Scientist: The target is the sulfur carrier protein ThiS from Oceanospirillaceae: MRLIINGEPYECRVYPGSLLALLQQLGFLSDDATAFSMRFVVALNQHIISSSRYASTALQEDDCIDVLSVITGG

The starting binder is a nanobody: QVQLVESGGGLVQSGDSLRLSCTASGRIFSLTVLGWYRQAPGKRRELVADILSNGRANYADSVKGRFTISRDNTKDTVYLQMNSLKPEDTAVYYCNAFDRREIKFYWGKGTQVTVSS

The predicted pose of the binder on its target:
Amino acid sequence: MRLIINGEPYECRVYPGSLLALLQQLGFLSDDATAFSMRFVVALNQHIISSSRYASTALQEDDCIDVLSVITGG
Amino acid sequence: QVQLVESGGGLVQSGDSLRLSCTASGRIFSLTVLGWYRQAPGKRRELVADILSNGRANYADSVKGRFTISRDNTKDTVYLQMNSLKPEDTAVYYCNAFDRREIKFYWGKGTQVTVSS
């Protein structure tokens, strides 16, 4: 499955099925869906997805995912 | 910030083996997806193999059974063992990594692999 993550093409050989699974594959969440040491916001096709919806949000070919750190800039 | 340096490319004959190495320098503990892409002349860049932080490896169908990816976190290095090379494997091979902290993909400059018949 091909996705666009922060403007970069990403080829998923293990079809993640959901936004939750993708975030776990990229290392943002543990297997029990807890965030590691970083807070972030996720948009799917320019729509912000709350963490309560990660597991129920399906991914499709060429979906655009933007992940943003809560603390950004300098 | 993160630099990826490939090595191990070269000219070999059909049926030979090569081992590619990619060493990350800089902020290495935040790299969660490491892999190899290749680009042959006139073709688009394609995924060859990647390895996730949990050790799970994935392969393109064209290389399954011949190529093996592995990761040594103590050396910040990903390897691609390429056995039974074919002329169709001729390409520039690029190391690629995802940095969870910077939320950014990094690419190496590539190493040429040429397989003659």

With both chains numbered sequentially, where do they meet?

Colleague: The binder's CDR3 covers a largely hydrophobic patch. Phe98 rests on target Leu26 and Phe28, Ile103 on Phe28, Met38, Val67 and Leu68, and Phe105 on Ile5, Glu8 and Tyr10. Binder Thr32 and Arg100 hydrogen-bond to the backbone of target Leu26 and Gly27, respectively, while CDR2 and the framework reach target Gln25 and the stretch around Arg13. All structures and outcomes here are computed predictions, not assay measurements.

Scientist: Take the best design so far as the baseline. Would p.Leu52Tyr with p.Phe98Arg be a step backward?

Colleague: Yes, predicted binding worsens, and no reliable pose emerges. Binder Leu52 lay against target Gln25, and Phe98 against Leu26 and Phe28. A charged arginine plausibly suits that greasy surface poorly, though the tyrosine may share the blame.

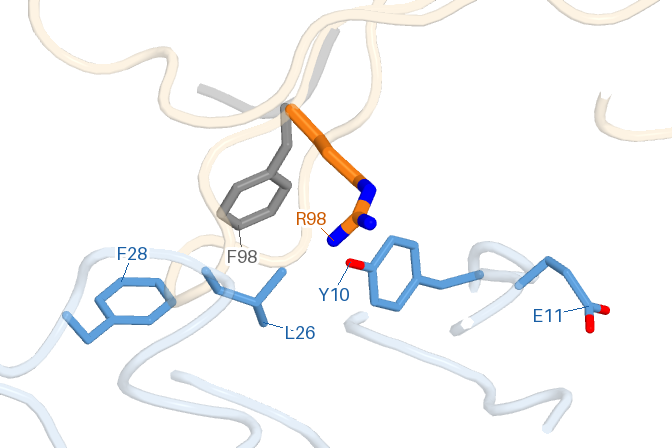
p.Phe98Arg overlaid on the earlier pose near target Leu26 and Phe28, with the old side chain gray, the new one orange and target residues blue. Only one of the repeated predictions is pictured each time, with dashes for its possible hydrogen bonds; some don't hold up in repeat predictions, and the text doesn't count them.

Scientist: Does p.Phe98Val with p.Phe105Trp impair binding?

Colleague: Yes, the prediction is for impaired binding, with no dependable placement. Both positions stay hydrophobic, so size may matter: valine could fall short of target Leu26 and Phe28, and tryptophan could crowd Ile5 and Tyr10.

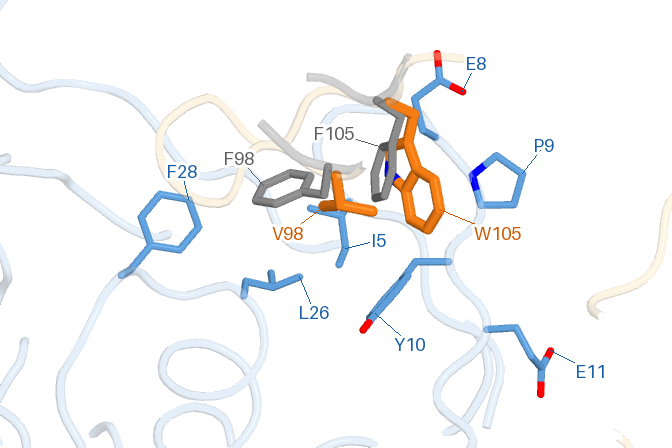
p.Phe105Trp and p.Phe98Val overlaid on the earlier pose, with target Ile5, Tyr10, Leu26 and Phe28.

Scientist: How does p.Ile103Tyr with p.Phe105Leu stack up against the baseline?

Colleague: Behind it in predicted binding, and the pose is uncertain. Tyrosine may be too bulky for isoleucine's place between target Phe28 and Val67, while leucine gives up the ring that lay against target Tyr10.

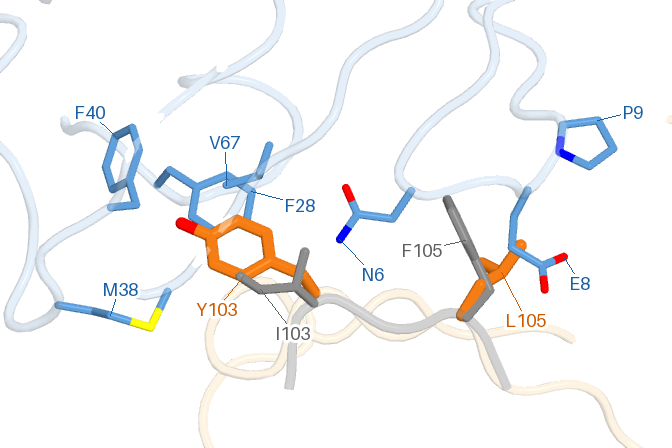
p.Ile103Tyr and p.Phe105Leu overlaid on the earlier pose, with target Glu8, Phe28, Met38 and Val67.

Scientist: Is p.Phe98Leu with p.Arg101Asn an improvement?

Colleague: No, it's predicted to be on par, so the baseline stays. Leu98 keeps the contacts with target Leu26 and Phe28, suggesting that a sizeable aliphatic side chain can replace the ring. Arg101 only grazed target Met38, and asparagine just brushes Ser37 and Met38.

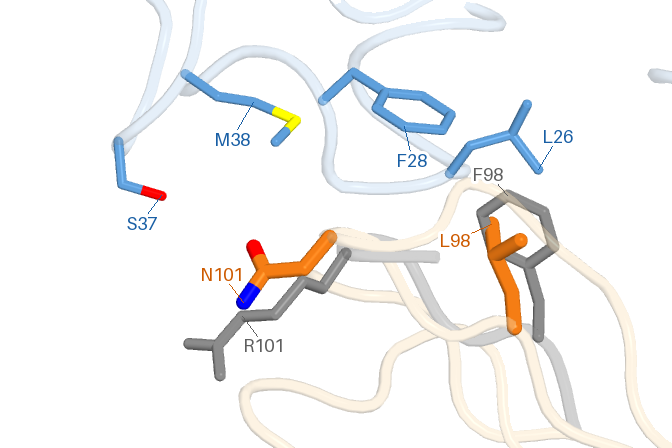
p.Phe98Leu and p.Arg101Asn with target Leu26, Phe28, Ser37 and Met38.

Scientist: Assess whether p.Leu52Tyr with p.Phe98Tyr damages binding.

Colleague: It does; modelled binding suffers, and the binder finds no convincing position. The added hydroxyl at 98 may sit badly against target Leu26 and Phe28. But p.Leu52Tyr was also in the arginine variant, so crowding at target Gln25 could explain both results.

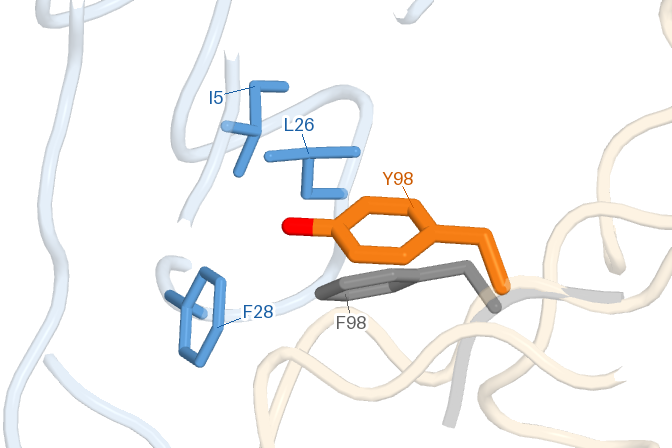
p.Phe98Tyr overlaid on the earlier pose, with target Ile5, Leu26 and Phe28.

Scientist: Would p.Phe98Gly with p.Phe105Tyr set the binder back?

Colleague: Yes, expected binding worsens, without a trustworthy pose. Glycine leaves no side chain to cover target Leu26 and Phe28, and tyrosine brings a hydroxyl near Ile5. Either could be responsible.

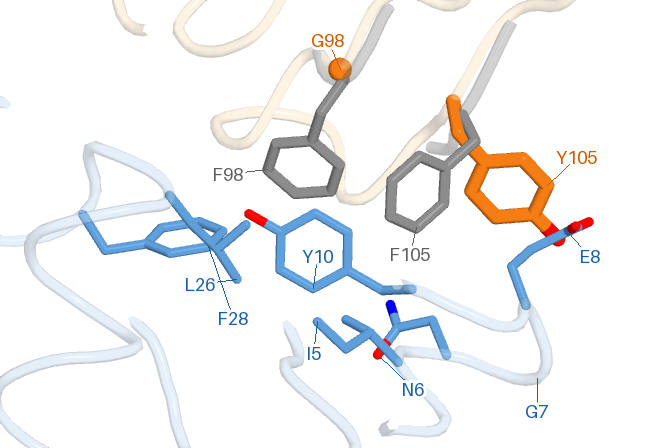
p.Phe105Tyr and p.Phe98Gly overlaid on the earlier pose, with target Ile5, Tyr10, Leu26 and Phe28.

Scientist: Does p.Leu34Met with p.Arg101Leu impair binding?

Colleague: No, it greatly improves predicted binding, and this becomes the baseline. Position 34 has no stable target contact before or after, and Leu101, like the arginine, only skims target Met38. Elsewhere, binder Tyr37 gains packing and a hydrogen bond to the backbone of target Glu11, which Leu47 leaves. Binder Val33 reaches Gln25, while Ile103 loses Met38 and Leu68. The binder may be settling differently, but neither mutation can be credited alone.

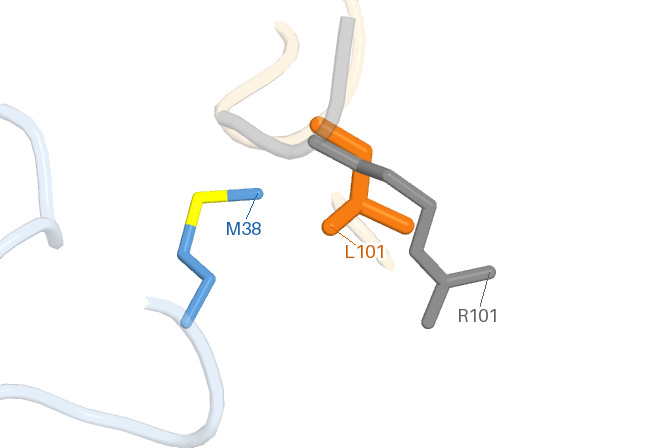
p.Arg101Leu beside target Met38.

Scientist: How does p.Tyr59Val with p.Phe105Arg compare with that baseline?

Colleague: Far behind it in the prediction, with no reliable pose. Binder Tyr59 bonded to target Arg13 through its own backbone, which valine could do in principle. Replacing Phe105's ring with a charge beside target Ile5 and Tyr10 is the more obvious suspect, though unproven.

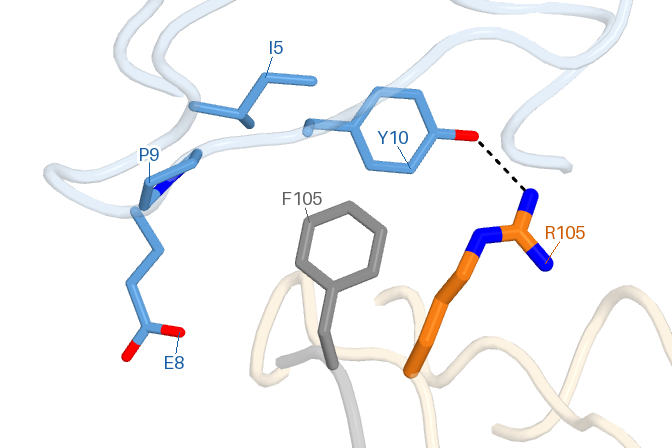
p.Phe105Arg with target Ile5, Glu8, Pro9 and Tyr10.

Scientist: Is p.Ser53Met with p.Ala57Leu an improvement?

Colleague: Yes, a predicted improvement, and both carry forward. Neither original residue held a target contact. Met53 now lightly touches target Gly27 and Phe36, while Leu57 stays clear. Binder Arg56 gains a hydrogen bond to the backbone of target Tyr15, Leu101 settles onto Met38, and Arg100 trades Phe28 for Phe36. The benefit may come largely through these indirect adjustments.

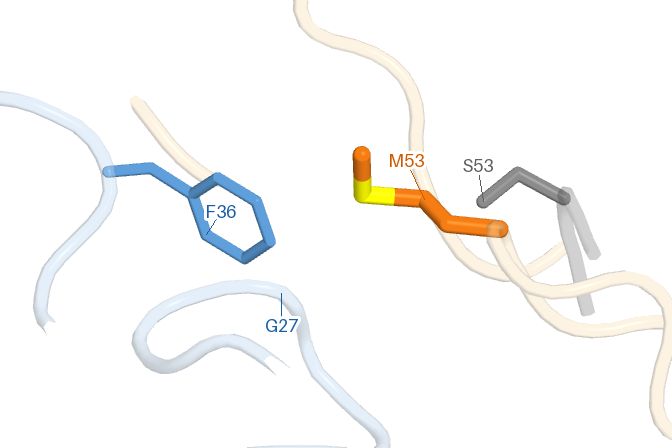
p.Ser53Met with target Gly27 and Phe36.

Scientist: Assess whether p.Ile28Thr with p.Glu102Thr damages binding.

Colleague: It does; computed binding suffers badly. Neither binder position holds a steady contact with the target, before or after. Binder Leu101 loses target Met38, but that hardly explains so large a drop.

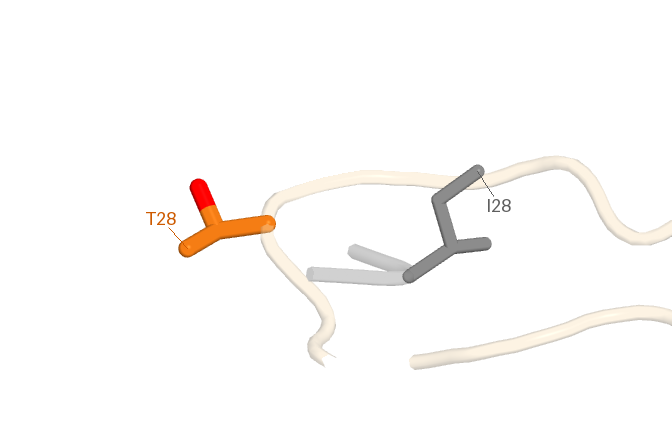
p.Ile28Thr, with the old binder overlaid on the new pose and no target residue close enough to draw.

Scientist: Would p.Phe29Ser with p.Glu102Thr be a step backward?

Colleague: No, the prediction is more like standing still, and the baseline is unchanged. Neither position engages the target. Binder Leu47 loses target Arg13, and Leu101 again loses Met38, so that contact looks dispensable. Nor is p.Glu102Thr always costly.

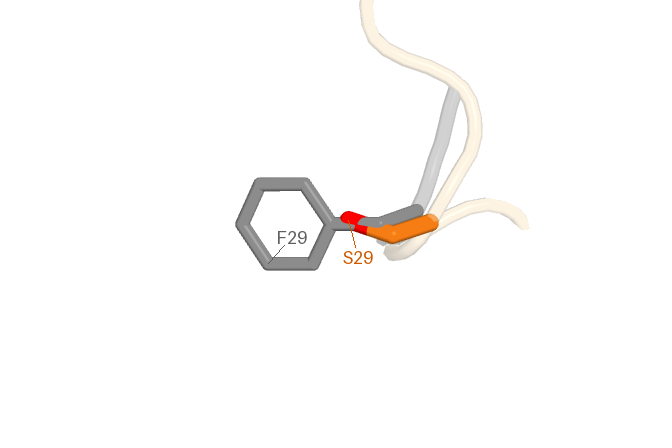
p.Phe29Ser, with no target residue close enough to draw.

Scientist: Does p.Leu52Phe with p.Arg56Pro impair binding?

Colleague: Yes, predicted binding is severely impaired, and the placement becomes uncertain. Proline cannot supply arginine's hydrogen bond to the backbone of target Tyr15, and it may distort CDR2. A ring at 52 could also crowd target Gln25.

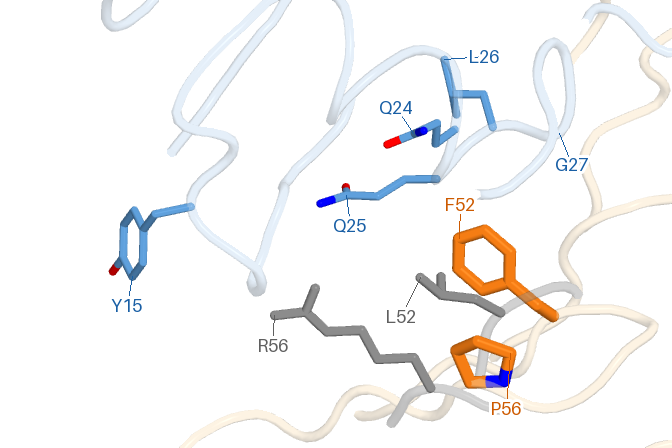
p.Leu52Phe and p.Arg56Pro with target Tyr15, Gln25 and Leu26.

Scientist: How does p.Leu52Val with p.Phe105Leu stack up?

Colleague: Far behind the baseline in modelled binding. Val52 still meets target Gln25, but Leu105 keeps only Tyr10, losing Ile5 and Glu8. Binder Arg100 regains target Phe28, evidently without compensating. I infer that leucine covers too little of this surface, although valine may contribute.

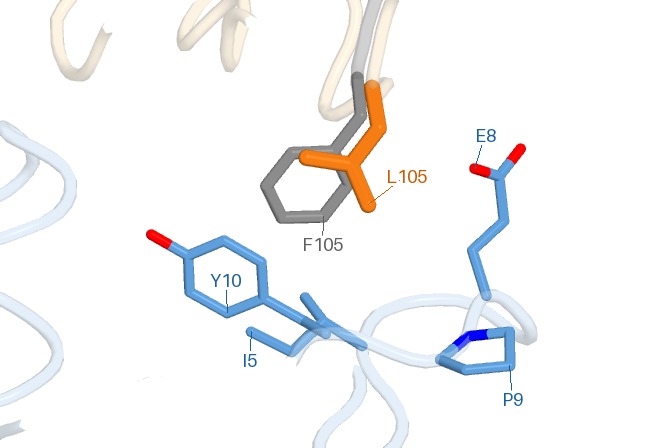
p.Phe105Leu with target Ile5, Glu8, Pro9 and Tyr10.

Scientist: Is p.Tyr59Val with p.Phe98Tyr an improvement?

Colleague: No, it's a large predicted step backward, with no credible pose. A hydroxyl again approaches target Leu26 and Phe28, and valine might shift the binder backbone that bonded to Arg13. Each mutation has already appeared in a weaker variant, but never alone.

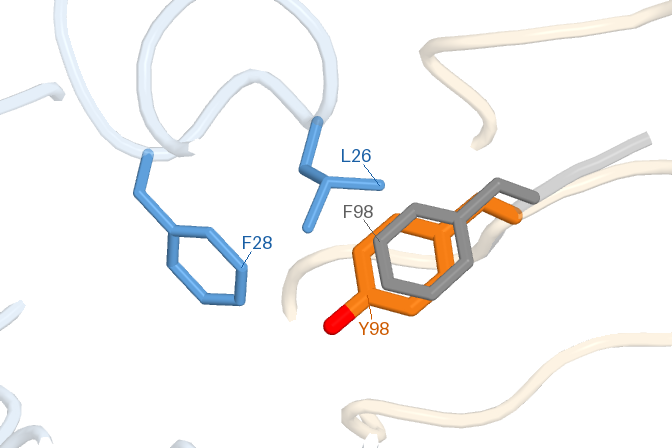
p.Phe98Tyr with target Leu26 and Phe28.

Scientist: Assess whether p.Ile28Thr with p.Phe29Ser damages binding.

Colleague: It doesn't; predicted binding improves, making this the baseline. Both CDR1 positions remain without steady target contacts. Binder Phe105 gains a hydrogen bond from its backbone to target Glu8, while Val33 loses Gln25. Two smaller polar residues may change how the loop sits, but the contacts don't establish that. Neither gave a gain alongside p.Glu102Thr, so context appears to matter.

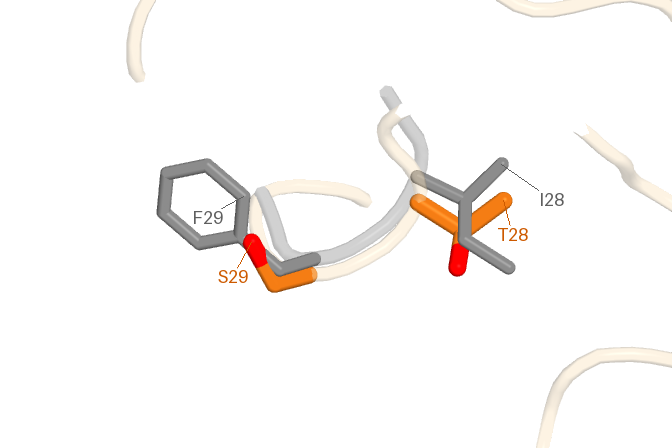
p.Ile28Thr and p.Phe29Ser, with no target residue close enough to draw.

Scientist: Would p.Thr32Asn with p.Asn58Thr be a step backward?

Colleague: Yes, expected binding worsens sharply. Asn32 keeps the hydrogen bond to target Leu26's backbone and the contact with Gly27, but stops packing against Leu26, perhaps for want of threonine's methyl group. Thr58 loses asparagine's contact with target Arg13. Binder Leu47 also leaves Cys12 and Arg13, and Asn54 loses its hydrogen bond to Asp31. New contacts from binder Val33 to Leu26 and Tyr37 to Tyr10 apparently don't make up for this.

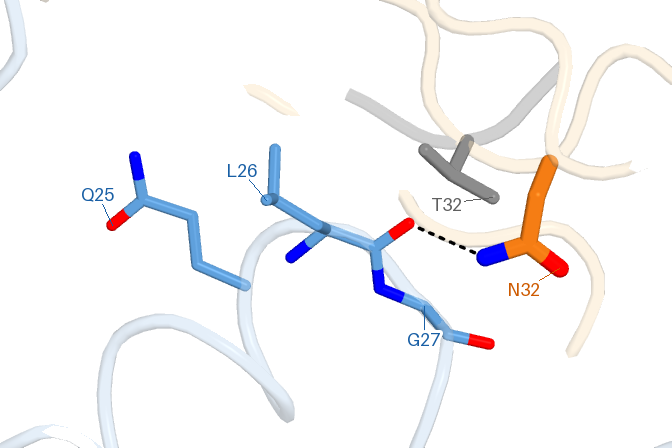
p.Thr32Asn with target Gln25, Leu26 and Gly27.

Scientist: Which design comes out best overall?

Colleague: The one carrying p.Ile28Thr, p.Phe29Ser, p.Leu34Met, p.Ser53Met, p.Ala57Leu and p.Arg101Leu. It is predicted to bind far better than the start, with a confidently modelled interface.

Its sequence is: QVQLVESGGGLVQSGDSLRLSCTASGRTSSLTVMGWYRQAPGKRRELVADILMNGRLNYADSVKGRFTISRDNTKDTVYLQMNSLKPEDTAVYYCNAFDRLEIKFYWGKGTQVTVSS

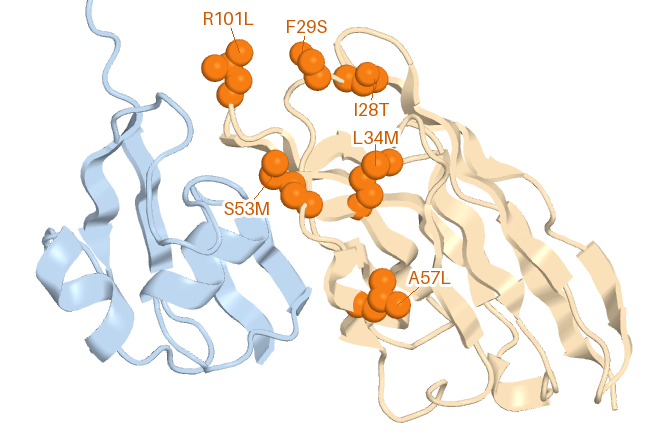
The final complex, with the target pale blue, the binder pale orange and side chains that differ from the start as orange spheres.

Scientist: So what does this target want from a binder?

Colleague: The predictions favor a hydrophobic CDR3: phenylalanine or possibly leucine at 98 against target Leu26 and Phe28, isoleucine at 103 against Phe28 and Val67, and phenylalanine at 105 across Ile5, Glu8 and Tyr10. Beside these, binder Leu52 covers target Gln25.

Around that core, they favor polar partners for the target's backbone: binder Thr32 for Leu26, Arg100 for Gly27, Tyr37 for Glu11 and Arg56 for Tyr15. Binder Asn54 bonds to target Asp31. Target Arg13 is held by binder Leu47, Asn58, the backbone of Tyr59 and a salt bridge from Asp61. Binder Arg44 remains near target Arg2, a possible repulsion left untested.

The predictions argue against charges, hydroxyls or large size changes at 98, 103 and 105, rings at 52 and proline at 56, and for keeping Thr32, Asn58 and Tyr59. Since mutations came in pairs, individual blame remains an inference. Every predicted gain came from keeping the main contact residues and changing positions that had little or no contact with the target.